Biochemist: How does a small helical binder cover a surface where greasy side chains lie among charged and polar ones, which are costly to pull away from water? The target is a cyclic nucleotide-binding domain-containing protein from Alphaproteobacteria.

Target sequence: MESELVKVSQELQGLFLQLGVPRSFPKRHTLLHAGDVSQHAYFVETGCIRLWHNHGGTDVSVKFFLPGELCASLQSMHNEEPSKYELETITPCVVRILKRSELEREAEASPGLRAYFASIMVHCLVDYQDLFVDRIAKTPEDRYRALIEEDPAVLDMVPLHFIASYLGVTPVSLSRIRRKTHLS

Starting minibinder: MEEDIRIVKQLIKNSEEALKKFKESGGKYVKDNPDYILTYDELVEDVEDFISFLKSLLKYLEQ

The two are predicted to dock like this:
């Protein structure tokens, strides 16, 4: 997985492995409902989780979390505000869970860890710029090509109708886009 | 920390510029692209919310 942060830094991953509660969830399990304040962060060991929302009746996928990635509703967790988004498993998943209070306690004990959590959040938001800004600046075809180049594992793990939801197009339109790019 | 502040400032600038261009064009990519299923207002709202969160985070980092 290619992000400015290697999926999860060794220190943060170690914290989840040492202190995180392991849990298994079936496919289509809601980890966070829209309107709830996010109290947990998840480290994905297996499977895939989707961040999404119902935007005016339309299912819109915002981000997919693959094995080795840290998963949370960042705004809700950081600001302690109701989440606009839901977290849902789209495969069976195994995760490690830490409560926000546990992360805060660790950050209080270590100023270096506090600064590090902030840096991780900032770098995750670089990825979110591609989502929100590119929707108004680029065509769905250009965004699909970027997905192929930058996140091919997403195309392997995520059903095409969720890819269409992520791109903001119908599944029929995605089929046309895929034929144009000569990829399958 | 200072690098993080720079990154967030750049994200805000990029997002505001893209939103300005989108509004100036009247949402051309939406209007000219039949594949889009989100409305102009929904797209604008999502970017505005993102910018608002970035500005809140910037205040937090600068303290």

Structural biologist: It has to match both shape and polarity. The binder's first and third helices lie along the target helix running through V122 to I136, while a binder loop reaches target G168 and R176. Every structure and binding verdict here comes from computation, not experiment. Each design is compared with the parent, the best one so far.

Biochemist: What does V8I do in the first helix?

Structural biologist: Predicted binding is about the same. Either side chain rests on target V122, so the extra carbon finds no new partner. The parent stays, as it does unless a design improves on it.

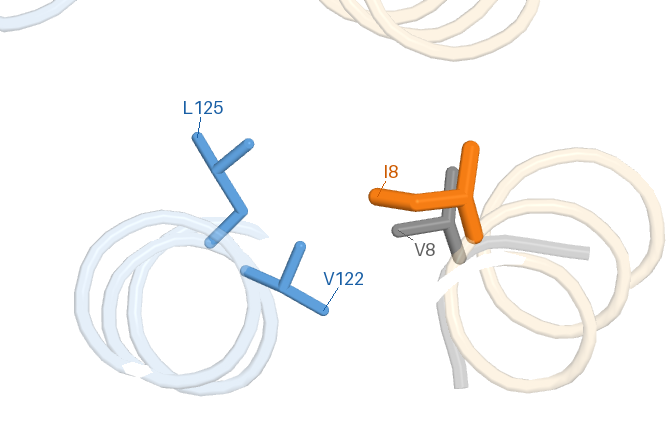
V8I beside target V122 and L125, with the old side chain gray, the new one orange and target residues blue. Each close-up shows one of several predicted models, with close polar atoms joined by dashes; the description keeps to bonds found in a majority of the models.

Biochemist: And L43M+V47W, in the third helix?

Structural biologist: Predicted binding is weaker. Methionine gives up leucine's contacts with target R135 and I136, while tryptophan keeps target F132 and I136 and adds V133. Either the lost packing or the bulky ring could be responsible.

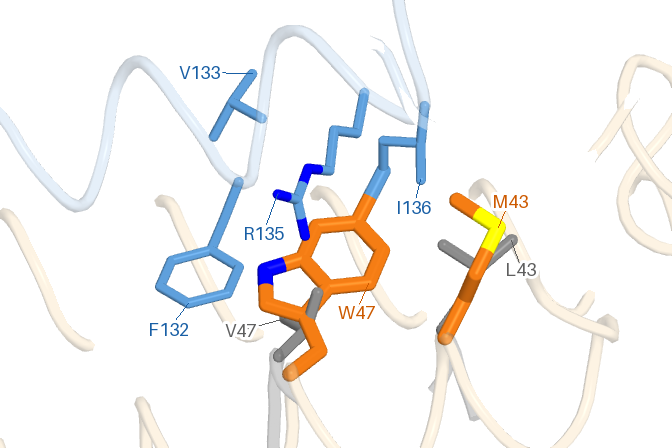
L43M+V47W with target F132, V133, R135 and I136.

Biochemist: What about swapping acids for amides with E42Q+D49N?

Structural biologist: There is little change in predicted binding. Binder Q42 adds a hydrogen bond to the backbone of target H55, but neutral N49 loses the salt bridge to target K84. These effects may cancel, or both may be small.

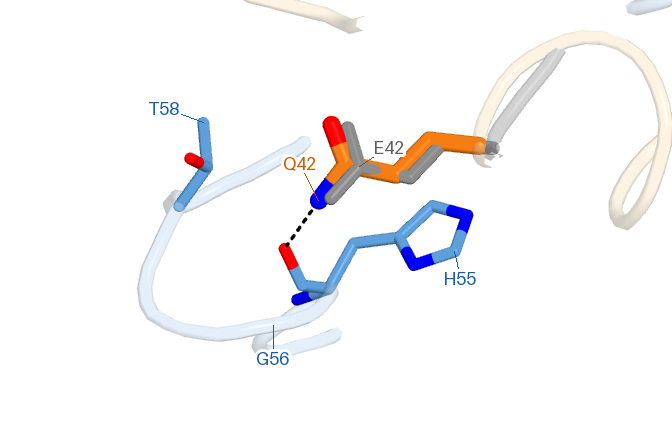
E42Q near target H55, G56 and T58.

Biochemist: How does E3K+Y60F fare?

Structural biologist: Predicted binding holds level. Binder position 3 hardly reaches the target with either charge. Phenylalanine leans on target H78 as tyrosine does, suggesting the hydroxyl is dispensable.

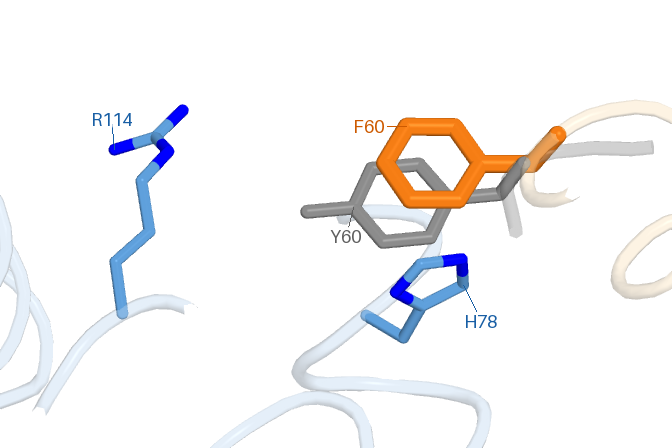
Y60F with target H78 and R114.

Biochemist: And D4G+E42D?

Structural biologist: Predicted binding is similar. Glycine drops the hydrogen bond to target S119 and the contact with V122, while the shorter acid still touches target H55. New hydrogen bonds elsewhere, to target Q129 and T170, may compensate.

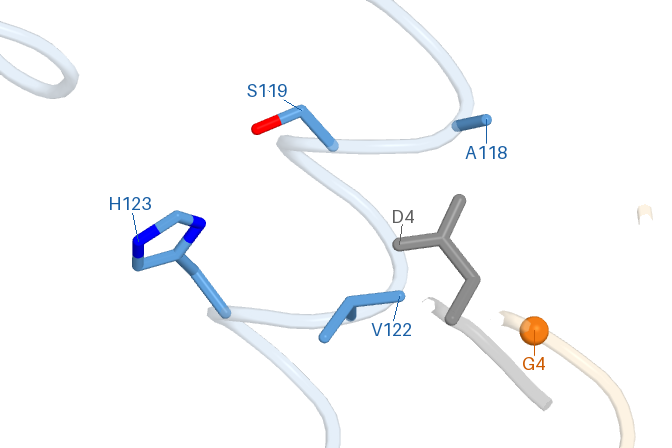
D4G near target A118, S119, V122 and H123.

Biochemist: What happens with Y36S+Y60F?

Structural biologist: Predicted binding barely moves. In the binder loop, serine loses tyrosine's contact with target P140 and its hydrogen bond to the R135 backbone, so neither seems essential. Binder F60 again meets target H78.

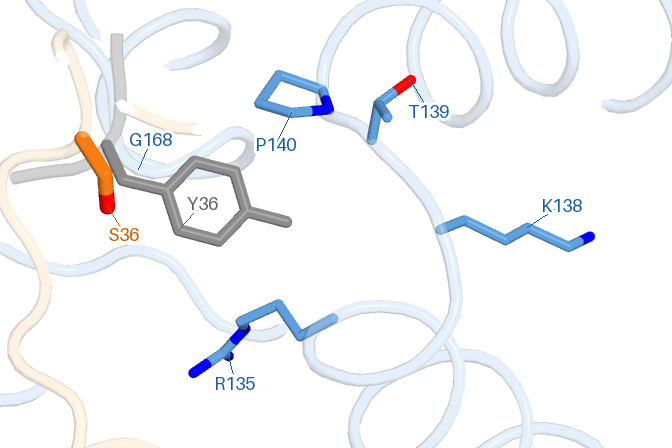
Y36S among target R135, P140 and G168.

Biochemist: And N33E, in the same loop?

Structural biologist: It leaves predicted binding essentially unchanged. Asparagine only grazes target P140, and glutamate only brushes target S173, with no salt bridge for the new charge.

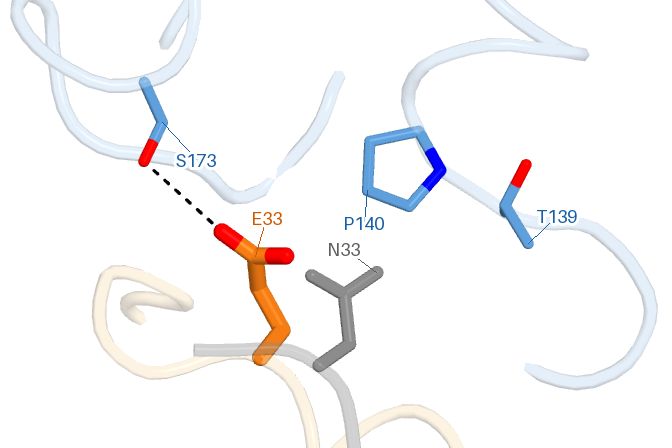
N33E near target T139, P140 and S173.

Biochemist: What about I37L+Y60F?

Structural biologist: Predicted binding is comparable. Leucine adds target T170 to its neighbours and preserves the backbone-to-backbone hydrogen bond with target G168, which either isomer can supply. The binder's ring at 60 stays on target H78.

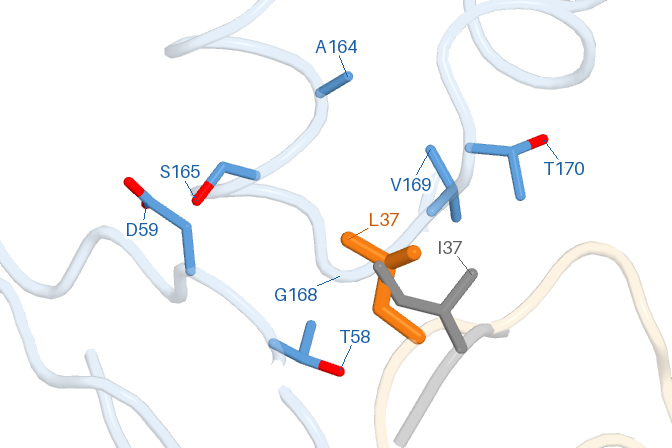
I37L with target T58, G168, V169 and T170.

Biochemist: How does L38V+V47H compare?

Structural biologist: Predicted binding is stronger, and this becomes the parent. Valine largely withdraws from target V60 and R135, while histidine adds target V133 to F132 and I136. Binder S15 and the L11 backbone gain hydrogen bonds to target Q129. The tryptophan design also makes these contacts, so they cannot be the whole explanation. A smaller ring with binder L43 intact may fit better, but neither edit appears alone.

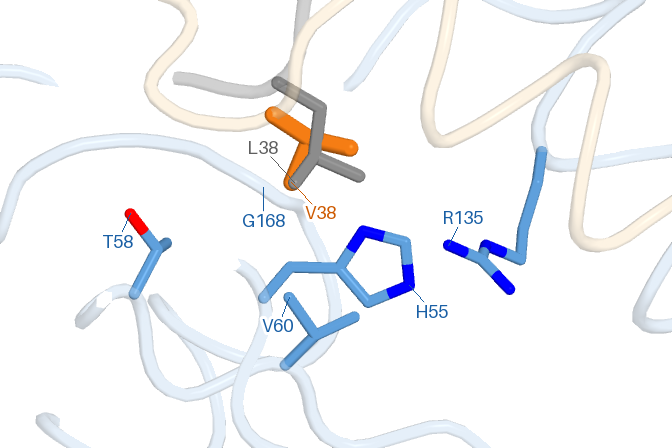
L38V near target H55, V60, R135 and G168.

Biochemist: What does D35E do to that parent?

Structural biologist: Predicted binding stays about level. The longer acid retains the salt bridge to target R176 and the hydrogen bond to S173, so the loop apparently accommodates either length.

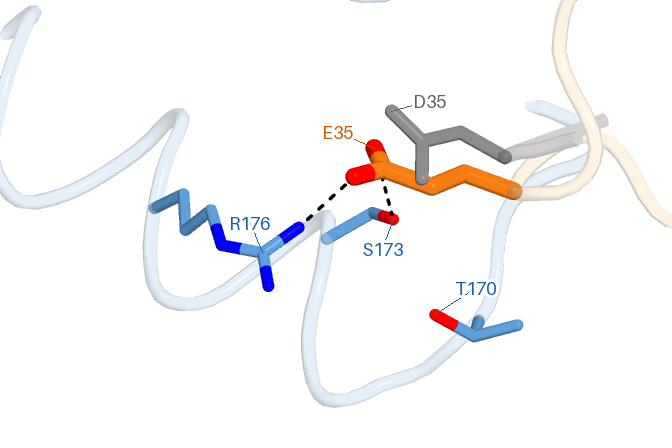
D35E with target T170, S173 and R176.

Biochemist: And D4G+V8A?

Structural biologist: That pair gives weaker predicted binding. Both smaller residues retreat from target V122, and glycine also leaves S119. Since D4G is tolerated in an earlier design, I suspect V8A or the combined loss of packing, though the parents differ.

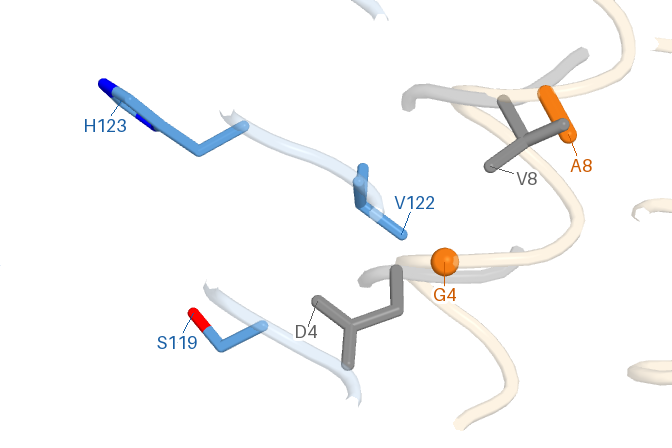
D4G+V8A beside target S119, V122 and H123.

Biochemist: What comes of L11Y+F53I?

Structural biologist: Predicted binding is far weaker. Tyrosine loses leucine's contact with target L125, and isoleucine no longer reaches target L74 and H78 as the phenyl ring does. Both binder helices probably fit less well around target L125, but I cannot divide the loss between the edits.

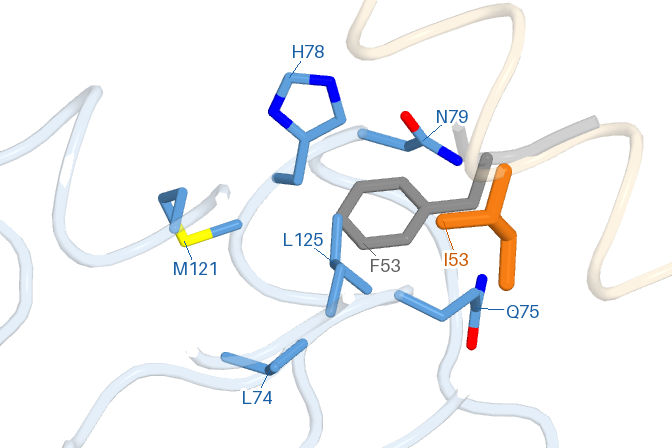
F53I among target L74, Q75, H78 and L125.

Biochemist: And L11I alone?

Structural biologist: Here predicted binding is weaker. Isoleucine still touches target L125, V126 and Q129, but the hydrogen bonds to Q129 from its backbone and from binder S15 disappear. Branching next to the backbone may disturb how the helix sits.

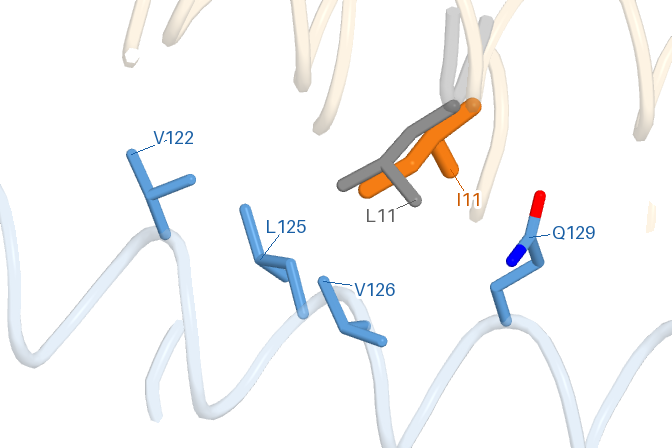
L11I with target V122, L125, V126 and Q129.

Biochemist: What about L11F+Y36H?

Structural biologist: The prediction is weaker binding. Phenylalanine keeps leucine's partners, while histidine retains target P140 but loses G168. Hydrogen bonds from binder N14 to target Q129 and binder D46 to target H55 also go. Binder position 36 tolerates serine earlier, so extra bulk at 11 is a plausible, unproven cause.

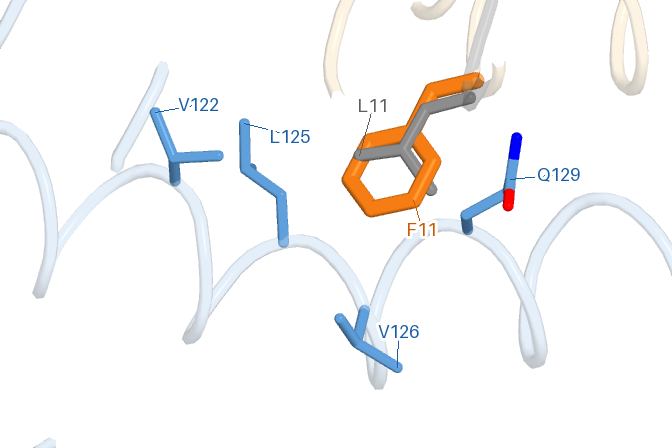
L11F with target V122, L125, V126 and Q129.

Biochemist: How does L57Y fare, in the third helix?

Structural biologist: Predicted binding is stronger, and the edit is carried forward. Leucine reaches only target M121, whereas tyrosine spans H78, M121 and L125. Its broad ring probably helps by covering more surface between target helices.

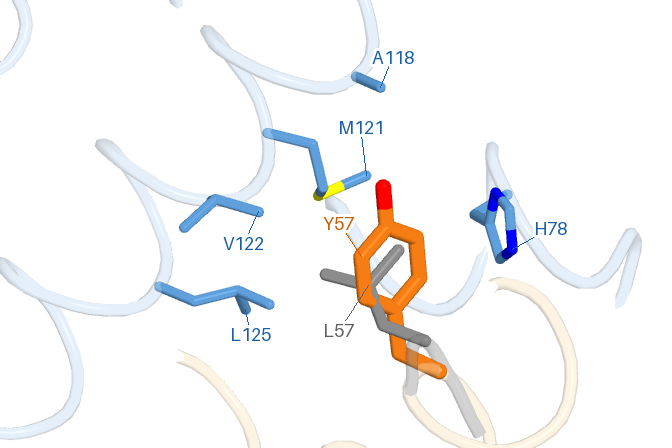
L57Y among target H78, M121 and L125.

Biochemist: And D4P+Y29I?

Structural biologist: Stronger predicted binding makes this the new parent. Proline, often tolerated at the start of a helix, shifts contact from target V122 to A118. In the second helix, isoleucine trades tyrosine's hydrogen bonds to the target backbone for wider packing along I136, A137, K138 and T139. Binder S56 also gains a hydrogen bond to target N79. Either edit, or both, could account for the gain.

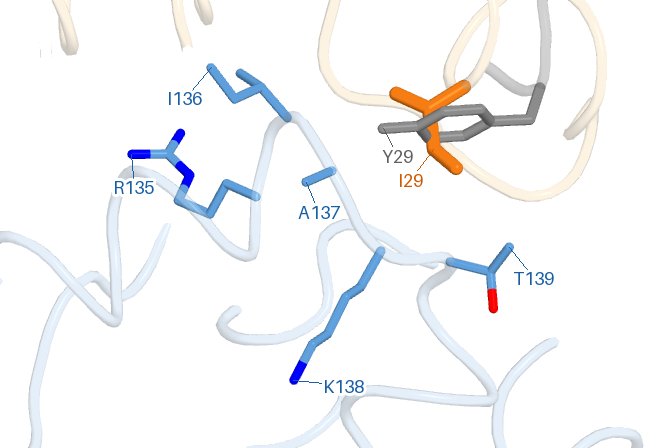
Y29I beside target I136, A137, K138 and T139.

Biochemist: What does I7A+E45S do?

Structural biologist: Predicted binding is much the same. Alanine still reaches target V122, and serine hydrogen-bonds to target K84 in place of glutamate's bond to H55, plausibly an even exchange.

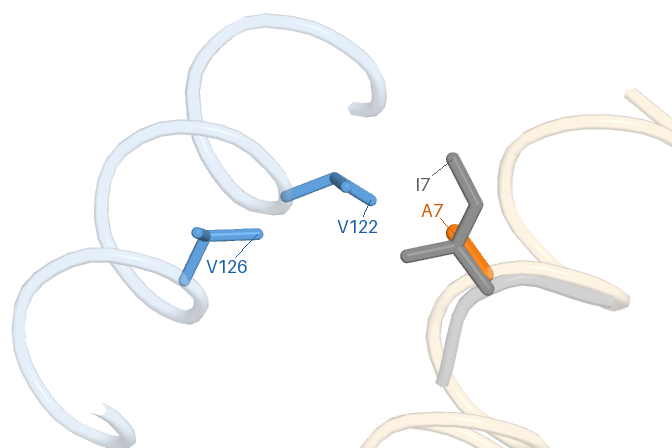
I7A near target V122 and V126.

Biochemist: And Y57F?

Structural biologist: Predicted binding is effectively unchanged, so tyrosine stays. Phenylalanine covers the same target residues, H78, M121 and L125, suggesting that the advantage over leucine comes from the ring.

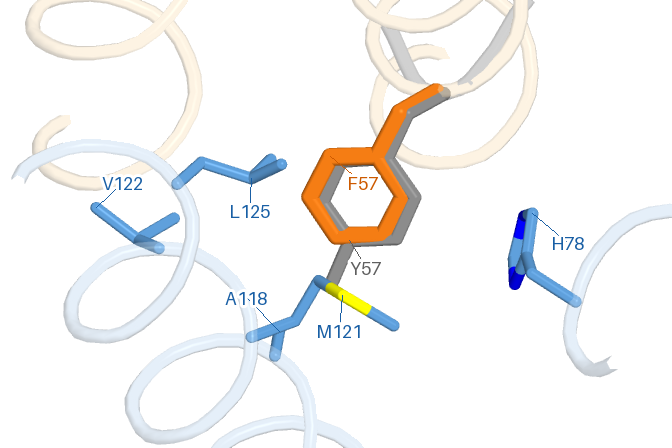
Y57F among target H78, M121 and L125.

Biochemist: Which design comes out best overall?

Structural biologist: The one carrying D4P+Y29I+L38V+V47H+L57Y. Its predicted binding is far stronger than the starting design's, and its interface is modelled with confidence.

Its sequence: MEEPIRIVKQLIKNSEEALKKFKESGGKIVKDNPDYIVTYDELVEDHEDFISFLKSYLKYLEQ

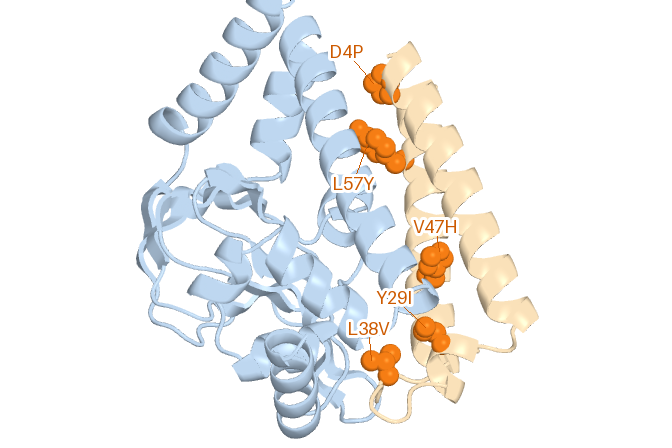
The whole final complex, with the target pale blue, the binder pale orange and side chains that differ from the start as orange spheres.

Biochemist: So what does this target want from a binder?

Structural biologist: The predictions favor well-fitted nonpolar cover from target L125 to I136, supplied by binder L11, F22, L43, F50 and L54. Leucine is the best residue tried at 11. They also favor aromatic rings at binder 53 and 57, against target H78 and L125, with the hydroxyl at 57 optional. Binder H47 with V38, and I29 with P4, are supported only as pairs.

Around that core, the modelled binder places an acid of either length at 35 against target R176, another at 46 against target K84 and R135, and the backbone of 37 against target G168. Binder positions 33, 36 and 60 appear more forgiving.

The predictions argue against isoleucine at binder 11. On the less direct evidence of paired edits, they also discourage an aromatic ring there, losing the ring at 53, combining M43 with W47, and trimming 4 and 8 together.